# Mutating a nanobody against PTS sugar transporter subunit IIA

The target is PTS sugar transporter subunit IIA from Bacillota: MFNIKRKNKNEETIYSPAIGKVIPISEVNDAMFADKLLGDGVGIILEDDLLCSPCDGIISMIAVTKHAIGITSTIGAEIIIHVGLDTVNLNGKGFEVLVKENQKVKVGDPILKVDRVFMESKNIDLTTPMIVTNCLSFNVSIVQDKKKITYKDELLTILK

The starting nanobody, numbered sequentially along its chain, is: QVQLQESGGGLEQAGDSLRLSCAASGLTSSIYPIGWFRQAPGKEREFVAYISLGTGSTYYTNSVKGRFTISRDNAKNTVYLQMNSLKPEDTAVYYCARHSGVAYFGNEAVVDYWGQGTQVTVSS

Predicted starting complex, target first:
Amino acid sequence: MFNIKRKNKNEETIYSPAIGKVIPISEVNDAMFADKLLGDGVGIILEDDLLCSPCDGIISMIAVTKHAIGITSTIGAEIIIHVGLDTVNLNGKGFEVLVKENQKVKVGDPILKVDRVFMESKNIDLTTPMIVTNCLSFNVSIVQDKKKITYKDELLTILK
Amino acid sequence: QVQLQESGGGLEQAGDSLRLSCAASGLTSSIYPIGWFRQAPGKEREFVAYISLGTGSTYYTNSVKGRFTISRDNAKNTVYLQMNSLKPEDTAVYYCARHSGVAYFGNEAVVDYWGQGTQVTVSS
């Protein structure tokens, strides 16, 4: 059950897509994410196999190797959830996409399953960045007073 | 439906400059990096440069830093690669590529659309 806190067209809450632990994006062990080259956000250490939509919106991209999903939020924020680091090299193995491009989604809708046992057997770093790629069009505020997160927890506030 | 078309290749002397263009059509509302790869004769295709369409951030492989500049013109949906101080080792077919919005830009597996390529030849 997610709370709708505001009617403001210029503000949106982005929830955790996963059960796990949040870390600052600067601590992600990949310079592309850590230096915000692709956008601003957080890293998530996954503790469950299921990822859910962090916002209401439309599925705008599914990576050809299935390791990443993009969602365009209702106010136009472009959000990428990138499962693990160097997971492109798996060529889709260990991922089950639960949505289709252009599908409407709501906060909490299942979007991707990750076989974490398979990933662990391959020594894959499952740190999962969630970033807003068009962060220059918004003020992105990080909600970080909580280490342990679930699908109901707020991670970002986006202000146009 | 996304199409990428390179232009601007040619024969140059070492030390000269050349500008490549990548015209993009059919882009969706998603904003992902567009970049350049190159393939020299007998070698694997390698990453050269990219630019994020959302943040405008740029990244370059070490051998071209300080000599090549990637830029974009959003009104024309065109990405440019300005290649200064050309060296014979820059000789290659240059490909424009759209990444599927992920890290590890040096890995072709993240590329979901390629251009046809344009030849750049640098003689000493």

All structures and binding effects here come from computation, not from measurement.

1. True or false: with I31F/V102F, the nanobody binds less well than the starting design. False; it is predicted to bind better. In CDR1, I31 only grazes target T133, whereas F31 lies across target strand residues S60, M61, G70, I71 and E78 to I80. In CDR3, V102 hardly reaches target L38, whereas F102 rests on L38, I80 and T133. Binder S30 also gains hydrogen bonds to target E78 and T133. The rings probably cover surface that smaller side chains leave open, though their contributions cannot be separated. This design becomes the parent, on which further mutations are made.

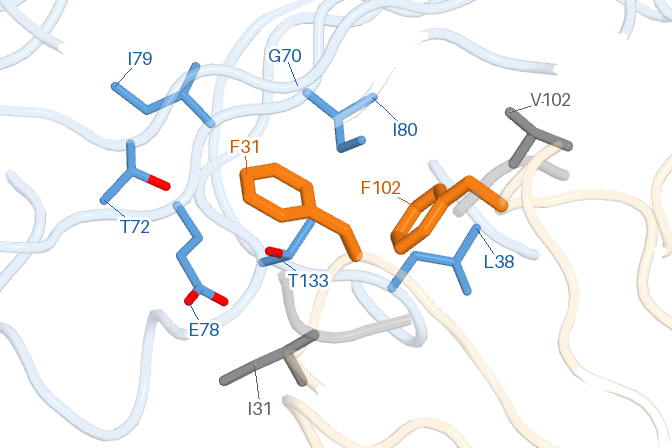
I31F/V102F, with old side chains in gray, new ones in orange, and target residues including L38, E78, I80 and T133 in blue. Only one of the repeated predictions is pictured each time, with dashes for its possible hydrogen bonds; the text follows the consensus of the predictions, so the two can differ.

2. If I introduce S57Y, does binding go down? No, predicted binding goes up. In CDR2, S57 touches target L37 and hydrogen-bonds to its backbone. Y57 gives up that bond but contacts both L37 and M32, suggesting that covering these nonpolar side chains is worth more. Elsewhere, binder Y104 gains contacts with target H67 and T87, while binder N107 loses its hydrogen bond to target N89. S57Y is kept.

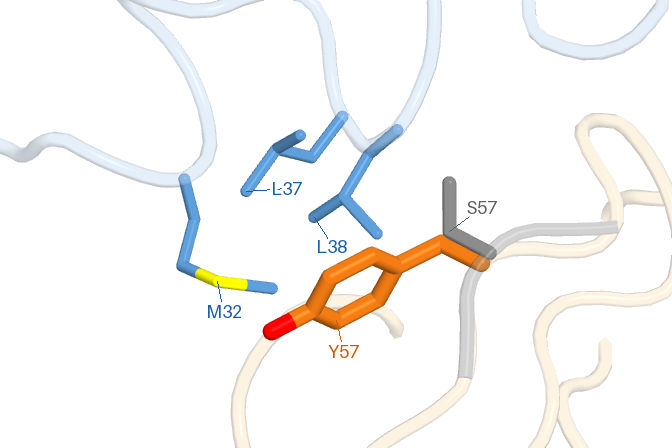
S57Y beside target M32, L37 and L38.

3. Should F105L go into the affinity-maturation round? It is optional; modelled binding is about the same. Both side chains at this CDR3 position lean on target M32, so an aliphatic group apparently serves as well as a ring. The parent retains F105.

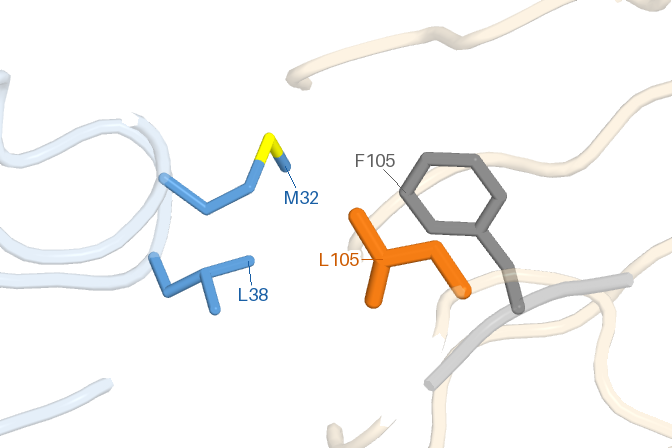
F105L with target M32 and L38.

4. True or false: Y50A/S52T leaves the nanobody binding less well than the parent. False; it is expected to bind better. In CDR2, Y50 brushes target L38, while A50 has no lasting target contact. S52 also brushes L38, and T52 lightly touches both L37 and L38. These marginal contacts explain little. The benefit may be indirect, since binder Y104 and N107 gain hydrogen bonds to target T87 and N89, respectively. Both mutations carry forward.

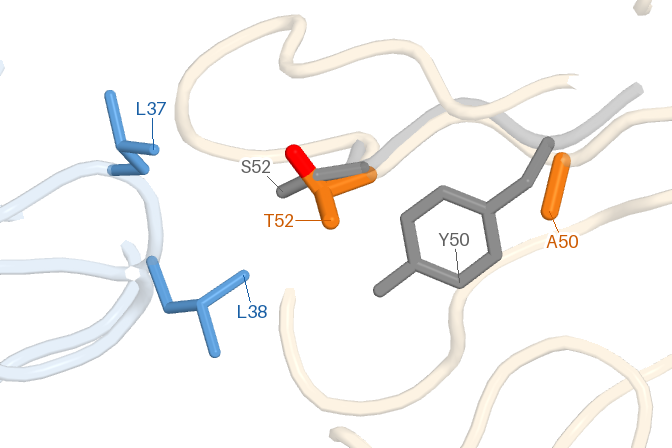
Y50A/S52T near target L37 and L38.

5. Does binding fall if I introduce S100T/Y104R? Yes, it drops in the prediction. T100 keeps the serine's hydrogen bond to the target's V64 backbone and adds contact with A63. Y104 sits against target H67, H82, D86 and V88 and hydrogen-bonds to D86 and T87. R104 still touches V88 but trades the rest for salt bridges to D30 and D86. Binder F102 also loses contact with target I131 and T133. This pair cannot show which mutation is responsible, and neither is kept.

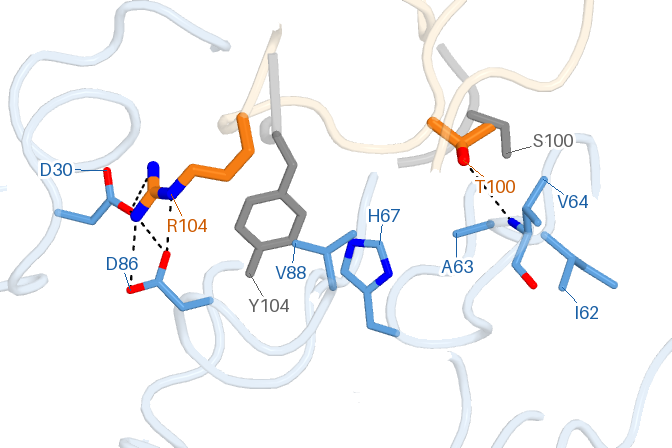
S100T/Y104R among target residues including D30, A63, V64, D86 and V88.

6. Does F31L/Y104G belong in affinity maturation? It is optional; computed binding seems unaffected. L31 covers much of the same strand surface as F31, losing target I71 and I79 but reaching T133. G104 retains only a faint touch on target V88. New hydrogen bonds from binder T28, S29 and Y32 may offset both this loss and binder S30's lost contacts with target T133 and N134. The parent stands.

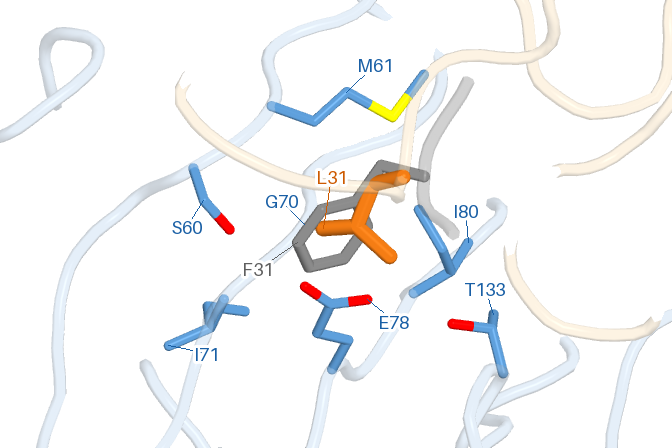
F31L against target residues including S60, M61, E78, I80 and T133.

7. True or false: with F105Y, the nanobody no longer binds as well as the parent. True, it is predicted to bind less well. F105 rests on target M32 and L38, but Y105 makes no steady contact. Its hydroxyl is probably hard to accommodate against two nonpolar side chains. Binder S30 also loses contacts with target T133 and N134, and the mutation is set aside.

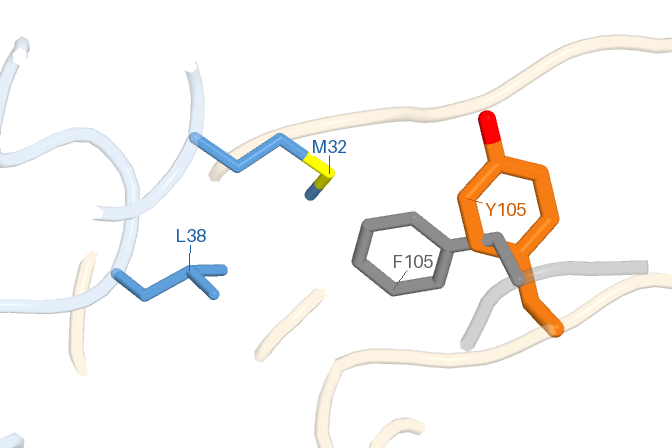
F105Y near target M32 and L38.

8. If I make G54I/Y104S, does binding go down? Yes, modelled binding falls steeply. G54 in CDR2 skims target T133 and L136, while I54 holds no stable contact. S104 replaces the tyrosine's packing and hydrogen bonds with glancing contacts to target H67, H82 and V88. Binder S30 loses hydrogen bonds to target E78 and T133. A branched residue in place of glycine may distort CDR2, but neither mutation is tested alone. The parent is unchanged.

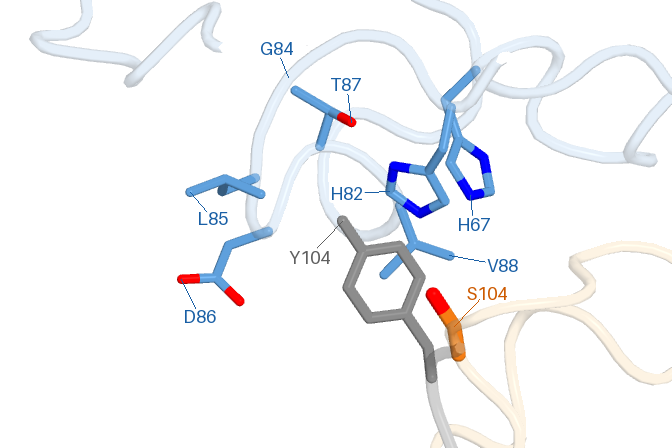
Y104S with target residues including H67, H82, D86, T87 and V88.

9. Should Y104R on its own go into affinity maturation? No; it is predicted to undermine binding. Arginine again forms salt bridges to target D30 and D86, giving up the tyrosine's contacts with H67, H82 and T87. The new charge pairs may not repay the cost of stripping water from them and ordering a flexible side chain. Y104R could therefore account for the drop in design 5 without S100T. Y104 stays.

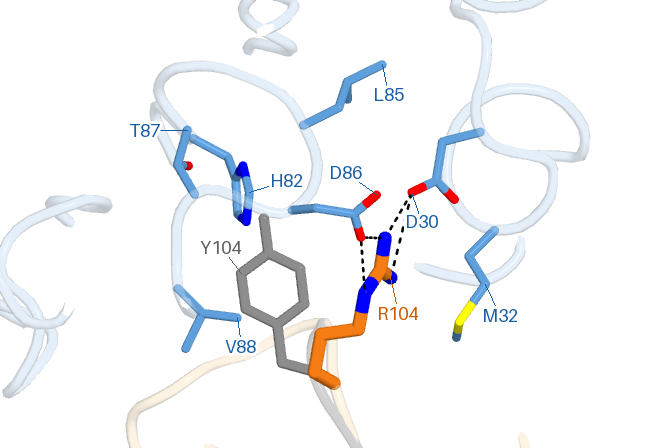
Y104R with target residues including D30, H82, D86 and V88.

10. True or false: S100N weakens binding relative to the parent. False; computed binding improves. S100 hydrogen-bonds to the backbone of target V64. N100 bonds to V64 backbone to backbone, adds a hydrogen bond to the I62 backbone, and fits against A63 and V64. The longer amide seems to suit this stretch, outweighing lost contacts elsewhere with target T87, V88 and N89. S100N joins the parent.

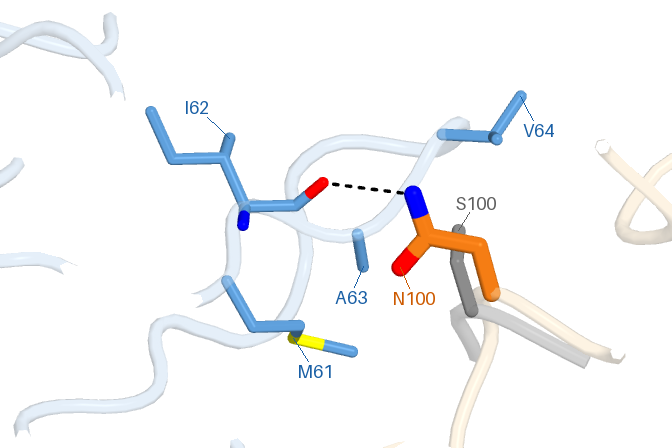
S100N alongside target M61, I62, A63 and V64.

11. If I introduce F105Y now that N100 is present, does binding go down? Yes, the predicted drop is large. F105 sits firmly on target M32, which Y105 scarcely reaches. Binder Y59 picks up contact with M32, but binder S30 loses contacts with target T133 and N134. A loss in both parents strengthens the inference that the hydroxyl is unwelcome here, and F105 remains.

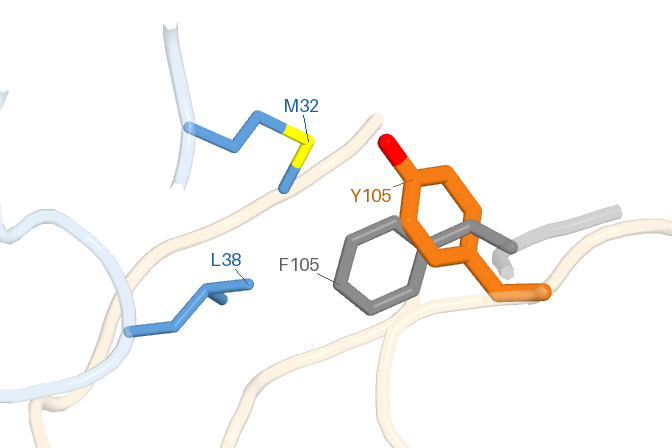
F105Y shown with target M32 and L38.

12. Is V110D worth taking into affinity maturation? No; it is expected to weaken binding severely. Valine and aspartate at this CDR3 position both just graze target V64, T65 and V88, so direct contacts do not explain the size of the loss. A charge beside this largely nonpolar patch may be costly, or it may disturb the shape of CDR3. The parent keeps V110.

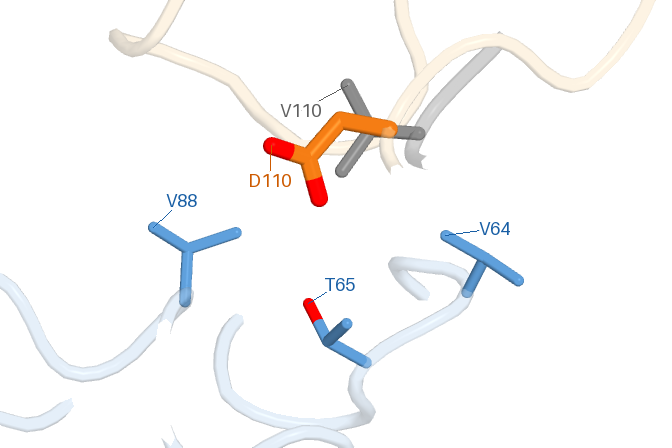
V110D near target V64, T65 and V88.

13. True or false: A103P binds less well than the parent. True, according to the prediction. A103 contacts target F33, and P103 contacts both F33 and L38, so touching more of the target is not enough. Proline restricts the backbone and may shift how the nanobody sits, which would fit binder S30's lost contacts with target T133 and N134. A103 is retained.

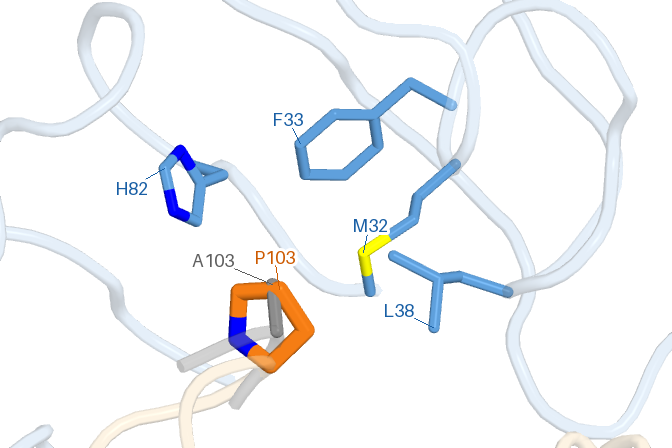
A103P beside target M32, F33, L38 and H82.

14. Does binding go down if I introduce Y104G alone? No, modelled binding holds steady. The tyrosine's contacts with target H67, H82, D86 and T87 vanish, leaving a light touch on V88, and nothing is gained elsewhere. The contacts do not explain this tolerance. Perhaps glycine's backbone freedom compensates in a way that arginine cannot. The parent keeps Y104.

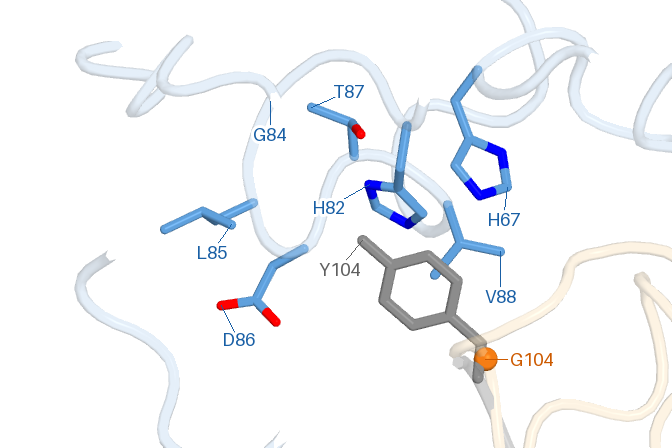
Y104G with target residues including H67, H82, D86, T87 and V88.

15. Should G101R go into the affinity-maturation round? No; predicted binding is far weaker. The G101 backbone hydrogen-bonds to target H67, whereas R101 loses that bond and lies against V88. Binder S30 also loses contacts with target T133 and N134. There is probably too little room for a long, charged side chain without rearranging the loop. The mutation is not kept.

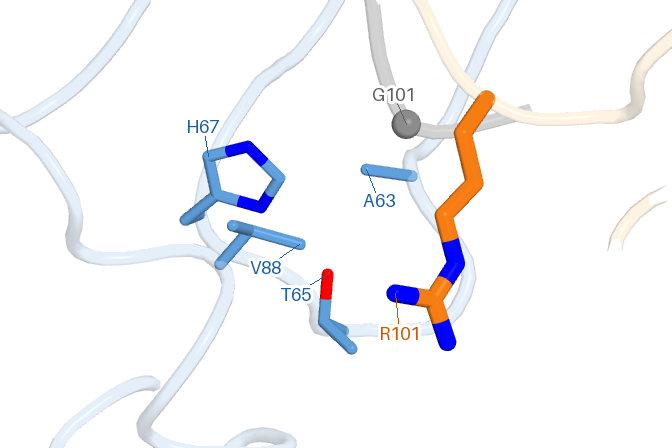
G101R among target A63, T65, H67 and V88.

The best overall is design 10, which carries I31F/Y50A/S52T/S57Y/S100N/V102F. It is predicted to bind far better than the start, with a confidently modelled interface.

Its sequence is: QVQLQESGGGLEQAGDSLRLSCAASGLTSSFYPIGWFRQAPGKEREFVAAITLGTGYTYYTNSVKGRFTISRDNAKNTVYLQMNSLKPEDTAVYYCARHNGFAYFGNEAVVDYWGQGTQVTVSS

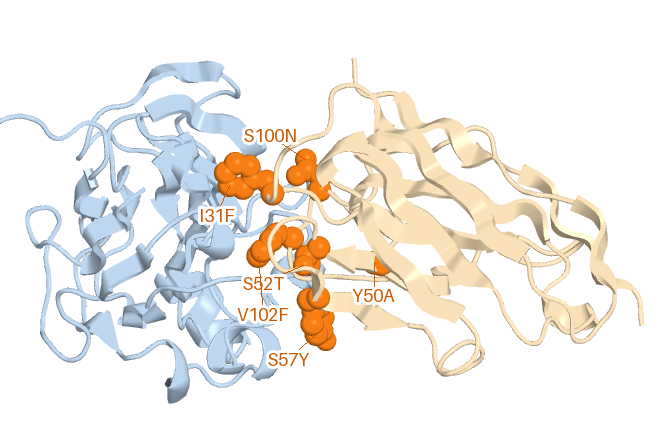
The final complex, with the target in pale blue, the nanobody in pale orange, and side chains that differ from the start as orange spheres.

For this target, the predictions favor broad nonpolar contact supported by hydrogen bonds. Binder F31 and F102, favorable as a pair, cover the strands around target I80, with F102 also reaching L38. Binder Y57 spans target M32 and L37, and position 105 suits phenylalanine or leucine against M32. A50 and T52 help together despite little direct contact.

Among polar contacts, the predictions favor asparagine at binder 100 along target I62 to V64, and glycine at 101 bonding to target H67. Binder S30, Y32 and T55 supply further hydrogen bonds, though none is tested by mutation. S30 loses contacts in most weakened designs, but also in a neutral one. Position 104 accepts tyrosine or glycine, so extensive contact does not make a side chain essential.

The predictions argue against arginine at binder 101 or 104, proline at 103, tyrosine at 105, aspartate at 110, and the G54I/Y104S pair.